The target was ferrous iron transport protein A from the Bacteroidota/Chlorobiota group.

Target sequence: MPLHRTKKGQRIRIHSMPHGPLRAQFIRMGISEGDSATCFERLPGGTVVLQKNRQQIAIGRSLANEILIVIVDESKD

Starting nanobody, numbered sequentially along its chain: QVQLQESGGGLVQPGGSLRLSCAASGSVSRIEQMGWYRQPPGKQREWVATITRRGTTYYADSVKGRFAISRDNAKNTVYLQMNDLKPEDTAVYYCNAAGRYGPSWGQGTQVTVSS

All structures and effects on binding described here were computed, and none was measured.

The first mutant, R54V with Y59R, left predicted affinity about the same. In the binder's CDR2, Arg54 had rested against target Glu74 and formed a salt bridge with Asp77. Valine gave up the bridge but touched Glu74 and Lys76, while the new Arg59 made a backbone hydrogen bond to target Arg5. The losses and gains may have balanced, and the starting design remained the template, the running best on which mutations were made.

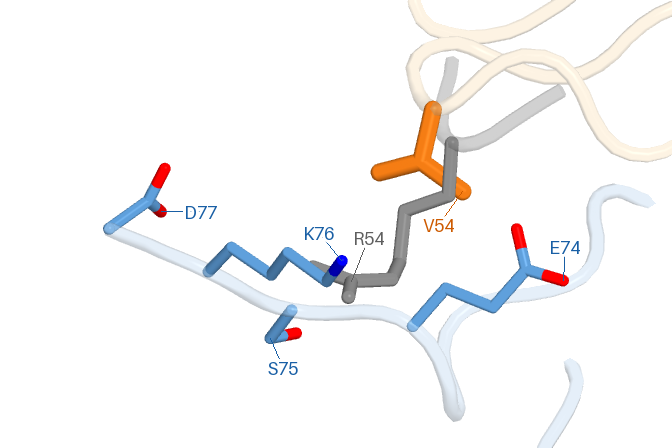
R54V, with the old side chain in gray, the new one in orange, and target Glu74, Lys76 and Asp77 in blue. Throughout, dashed lines are the polar contacts of just the one model drawn; the discussion ignores those that don't recur across predictions.

Combining R54Y, Y58N and A98P gave a far poorer predicted binder. No reliable complex was obtained, so the new contacts were unknown. In the template, binder Tyr58 had covered target Met1 and Ile71 and hydrogen-bonded to Gln10, and binder Ala98 had touched target His15. Asparagine lacks the reach of the ring and proline restricts the backbone, but neither could be blamed alone.

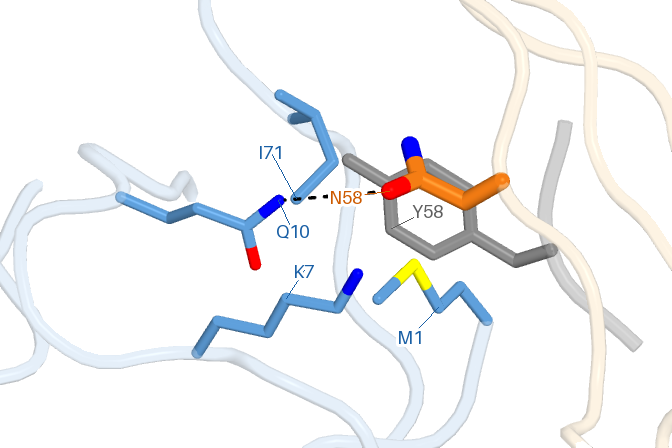
Y58N beside target Met1, Lys7, Gln10 and Ile71.

With Q33W and T52R, the nanobody was much less likely to bind, by the model. Its Gln33, in CDR1, had hydrogen-bonded to the backbone of target Ile69 and Ile71 and lain against Val70, while its Thr52 had touched Ile71. The mutant could not be placed with confidence, perhaps because two larger side chains disturbed this close fit along a target strand.

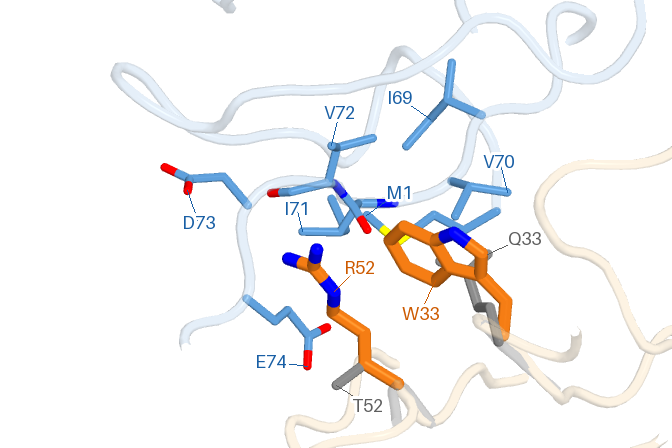
Q33W and T52R overlaid on the template's pose, near target Ile69, Val70 and Ile71.

The mutant carrying R54I, R100I and P103A underperformed in silico. Replacing binder Arg100 removed a positive charge near target Arg13, which might have been expected to help. However, isoleucine at position 54 could not pair with target Asp77, and the proline that had met target His15 was also gone. An uncertain binding mode left these effects unresolved.

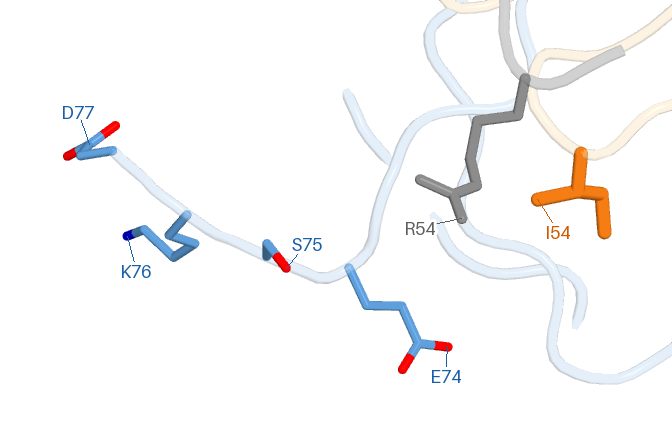
R54I alongside target residues Glu74 to Asp77.

Y58F alone decreased predicted affinity. Phenylalanine kept the contacts with target Met1 and Ile71 and also touched Lys7 and Gln10, but without a hydroxyl it lost the hydrogen bond to Gln10. Elsewhere, binder Ala98 parted from target His15. Because only the hydroxyl differed, the result suggested that a polar tip mattered here in addition to the ring.

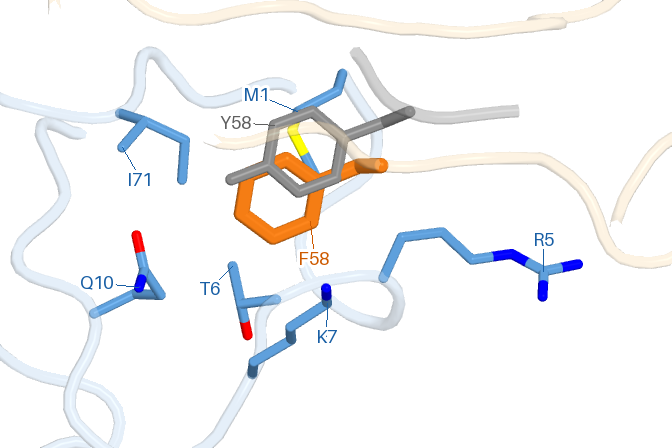
Y58F among target Met1, Lys7, Gln10 and Ile71.

The modelled interaction became weaker with R53H and A98Y. Binder Arg53 had no consistent partner in the template, whereas Ala98, in CDR3, sat against target His15. Tyrosine may have been too large for that position, although no dependable structure was available to show a clash.

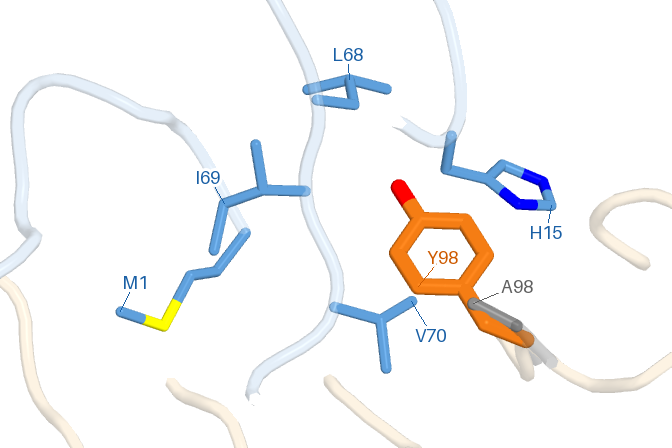
A98Y near target His15, Leu68 and Val70.

R54Y together with T56E produced a better predicted binder. Tyr54 lay along Val72, Asp73, Lys76 and Asp77 in the target's C-terminal tail, replacing the old salt bridge with hydrogen bonds to Asp77 and the backbone of Asp73. Binder Glu56 formed a salt bridge with target Lys76, where threonine had made no lasting contact. A broad ring with a polar tip and a neighbouring acid plausibly suited this tail of mixed charge, despite the loss of a backbone hydrogen bond from binder Gly99 to target Arg13. Both mutations entered the template.

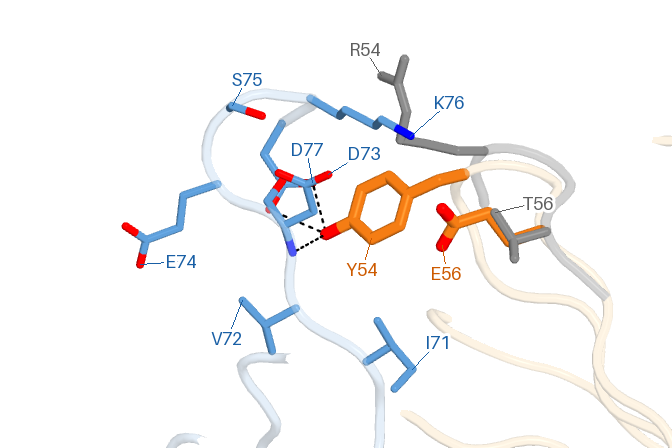
R54Y and T56E with target Val72, Asp73, Lys76 and Asp77.

Predicted affinity fell sharply when R53S, A98S and Y101P were added. In the new template, binder Arg53 had formed a salt bridge with target Asp77, which serine could not replace. The adjacent Tyr54 also lost its hydrogen bonds to the tail and its contact with target Val72. Binder Ser98 still met target His15, and Pro101 gave up only a glancing contact, so the clearest damage lay in CDR2.

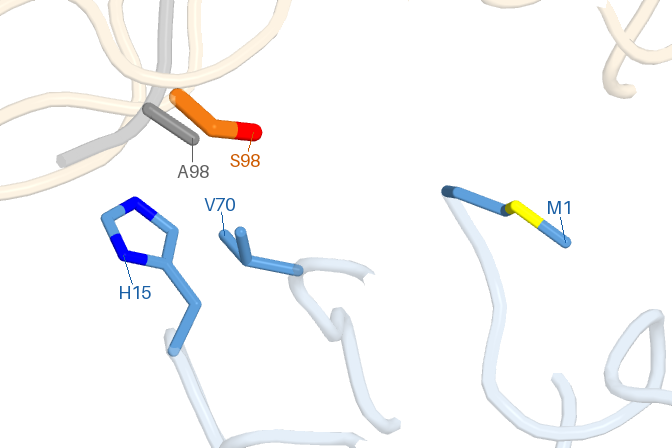
A98S with target Met1, His15 and Val70.

The single mutation T50Y made the modelled interaction much weaker. Binder Thr50 had sat against target Met1, a residue also contacted by binder Tyr58. The mutant had no well-defined position on the target, and a reasonable inference was that the space beside Met1 could not hold another aromatic ring.

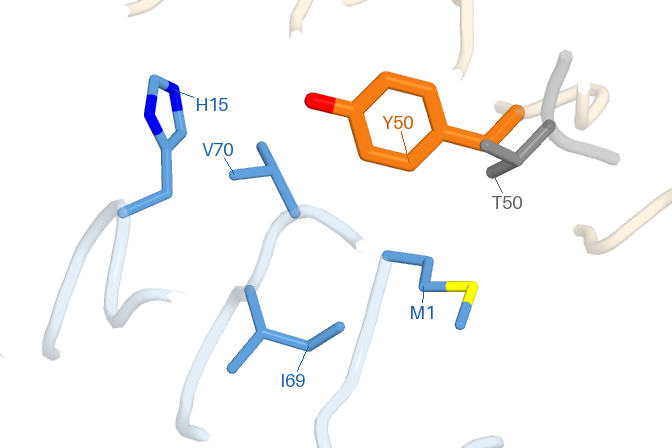
T50Y near target Met1, Ile69 and Val70.

T52G with Y58L underperformed badly in silico. Glycine removed the side chain that had touched target Ile71 and probably made CDR2 more flexible. Leucine could not reproduce the hydrogen bond from binder Tyr58 to target Gln10. Either loss could have contributed, but the complex was too uncertain to distinguish them.

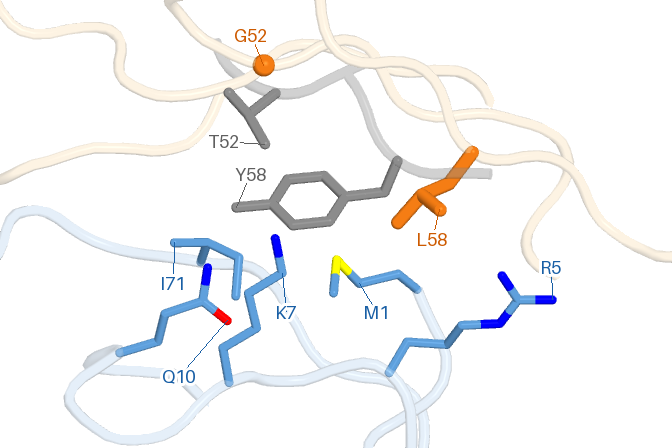
Y58L and T52G beside target Met1, Gln10 and Ile71.

By the model, P103R left the nanobody far less likely to bind. Its Pro103 had rested on target His15 and Ser16. Exchanging a compact, rigid ring for a long, charged side chain may have spoiled that fit or reshaped CDR3, though no trustworthy arrangement emerged to confirm either explanation.

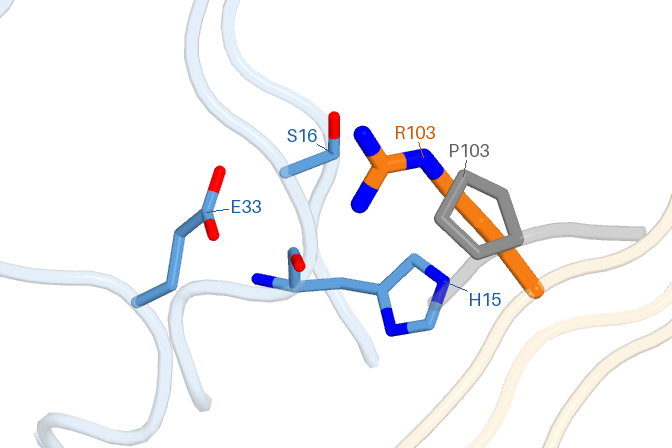
P103R overlaid on the template's pose, with target His15, Ser16 and Glu33.

The pair Y54W and Y58F yielded a poorer predicted binder. Tryptophan spread over target residues Ile71 to Glu74 but made neither of the hydrogen bonds of Tyr54, and phenylalanine again lacked the bond to target Gln10. Binder Glu56 switched from target Lys76 to Lys7, while CDR3 lost a backbone hydrogen bond to target His15 and a contact with Arg13. Aromatic surface alone appeared unable to substitute for the tyrosines.

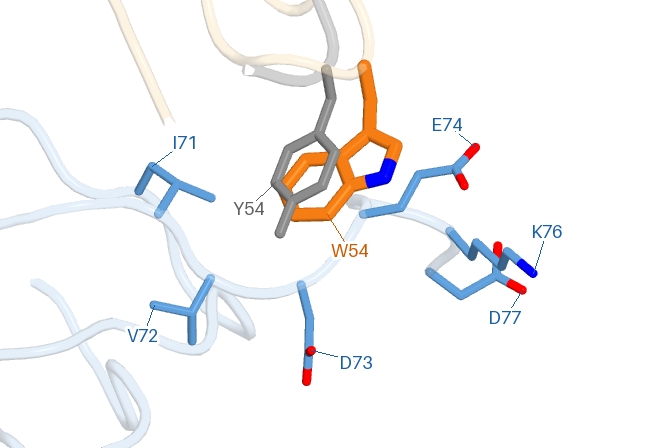
Y54W along target Ile71, Val72, Asp73 and Glu74.

G99A increased predicted affinity. Alanine kept the backbone hydrogen bond that glycine had made to target His15 and gained no new partner, so its own contacts did not explain the result. Binder Arg100 moved out of contact with the similarly charged target Arg13, although binder Asp61 lost its salt bridge with target Arg5. The methyl group may have restrained CDR3 in a more favorable shape. The mutation was carried forward.

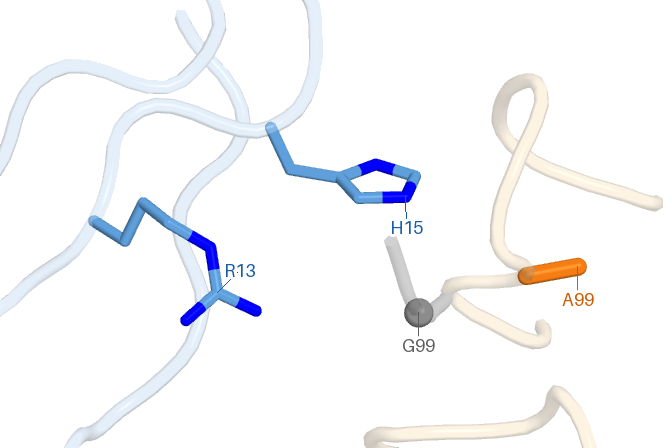
G99A next to target Arg13 and His15.

Against this template, A98E with P103S weakened the modelled interaction. Glu98 reached target Val70 as well as His15, and binder Gly102 gained a backbone hydrogen bond to His15. Serine, however, only grazed target His15 and Ser16, whereas proline had fitted against both and against Leu68. The cost could have come from that lost packing or from placing a charge beside a nonpolar surface.

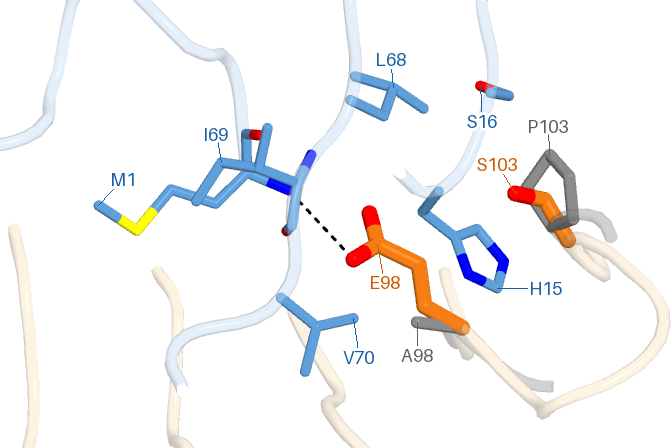
A98E and P103S with target His15, Ser16, Leu68 and Val70.

The mutant combining T52S, A98L and Y101R outperformed the template in silico. Where alanine had touched only target His15, Leu98 also reached Leu68 and Val70, covering a hydrophobic patch on the target's strands. Binder Ser52 preserved the contact with target Ile71, and position 101 had no stable partner before or after. Leucine offered the most visible explanation, although it was never tested alone. All three mutations were retained.

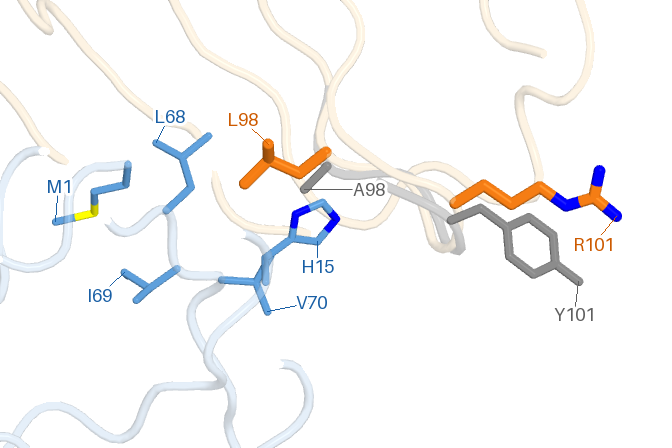
A98L and Y101R shown with target His15, Leu68 and Val70.

A large decrease in predicted affinity followed Q33G and Y54R. Glycine lost the hydrogen bonds to the backbone of target Ile69 and Ile71 and scarcely reached Val70. Arginine formed a salt bridge with target Asp73, but it surrendered the tyrosine's hydrogen bonds and brought a positive charge near Lys76. Binder Tyr37 and Thr50 also lost their contacts with the target's N-terminus, suggesting a wider disturbance.

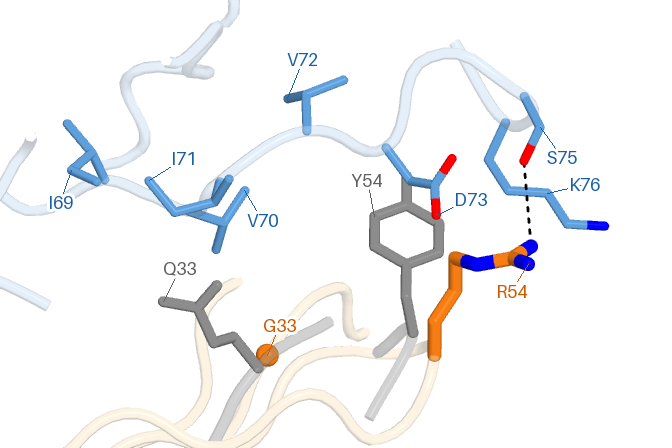
Y54R and Q33G with target Ile69, Ile71, Asp73 and Lys76.

L98W and G102F made a much poorer predicted binder. Leucine had fitted against target His15, Leu68 and Val70, while binder Gly102 had merely brushed His15. Two large rings may have overcrowded this part of CDR3, but the model found no convincing complex in which to examine them.

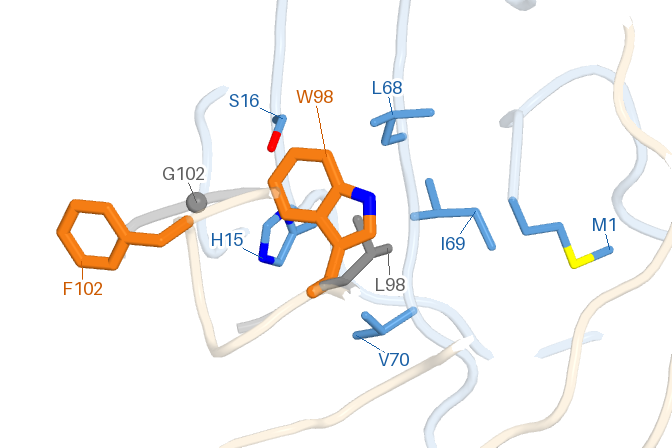
L98W and G102F overlaid on the template's pose, near target His15, Leu68 and Val70.

Binding became far less likely, by the model, with Y58V, L98I and A99L. In CDR3, Ile98 and Leu99 kept the same target partners as their predecessors. Val58 touched target Met1 and Lys7 but lost Ile71 and the hydrogen bond to Gln10, which bonded to binder Glu56 instead. Binder Tyr37 also released target Met1 and Pro2. The changes at position 58 agreed with earlier mutants, though a cost from the CDR3 mutations could not be excluded.

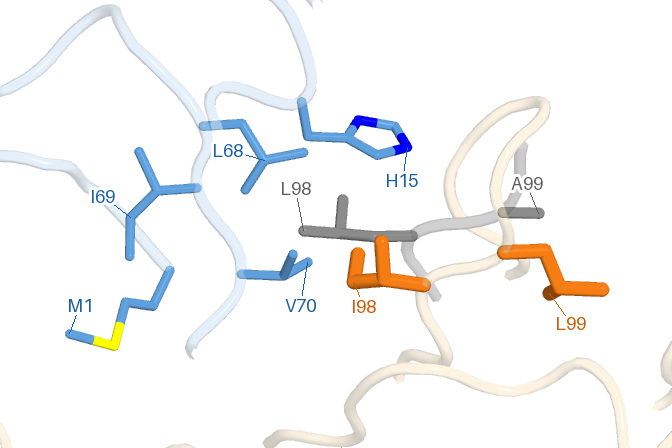
L98I and A99L beside target His15, Leu68 and Val70.

With Q33N and Y54R, the modelled interaction was greatly weakened. Asparagine has the same amide as glutamine on a chain one carbon shorter, and it only skimmed the target, without the backbone hydrogen bonds. Arg54 again paired with target Asp73 in place of the tyrosine's broader contacts. Binder Tyr37 lost its hold on target Met1 and Pro2, as did binder Ser52 on target Ile71. Reach at position 33 probably mattered, but its effect was not separated from that of Y54R.

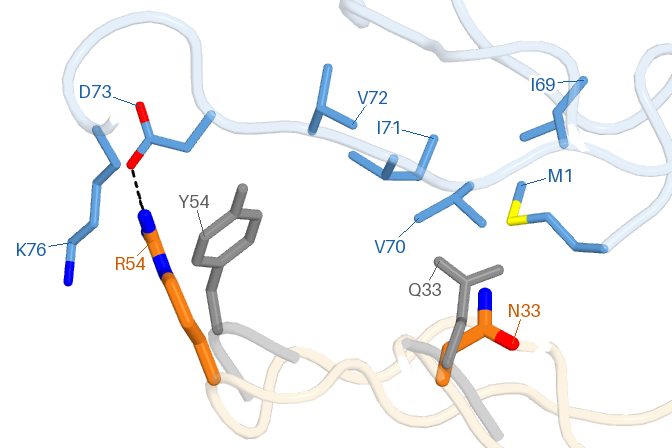
Y54R and Q33N with target Ile69, Val70, Ile71 and Asp73.

The best design overall carried T52S, R54Y, T56E, A98L, G99A and Y101R, and it was a far better predicted binder than the starting nanobody, with a confidently modelled interface.

Final sequence: QVQLQESGGGLVQPGGSLRLSCAASGSVSRIEQMGWYRQPPGKQREWVATISRYGETYYADSVKGRFAISRDNAKNTVYLQMNDLKPEDTAVYYCNALARRGPSWGQGTQVTVSS

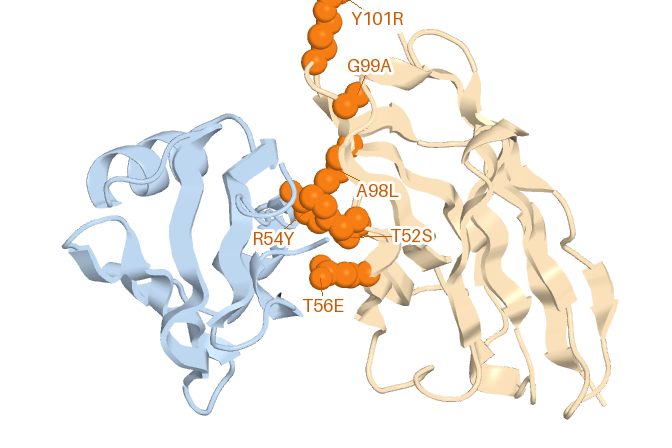
The final complex, with the target in pale blue, the binder in pale orange, and side chains that differ from the start as orange spheres.

Taken together, the predictions favored a binder that combined close packing with well-placed hydrogen bonds. They favored glutamine at binder position 33 to reach the backbone of target Ile69 and Ile71, and tyrosine at 58 to cover target Met1 and bond to Gln10. The target's charged tail was best matched by tyrosine at 54, flanked by arginine at 53 for target Asp77 and glutamate at 56 for target Lys76. In CDR3, the preferred residues were leucine at 98 over target His15, Leu68 and Val70, alanine at 99 and proline at 103. Small side chains suited binder positions 50 and 52, while framework Tyr37 and Trp47, which were never varied, held the target's N-terminus.

Single mutations argued most directly against removing the hydroxyl at binder position 58, placing tyrosine at 50 or placing arginine at 103. Combined mutations suggested, less firmly, avoiding a shorter or bulkier residue at 33, large aromatic rings at 98, and any replacement at 54 that sacrificed the tyrosine's hydrogen bonds.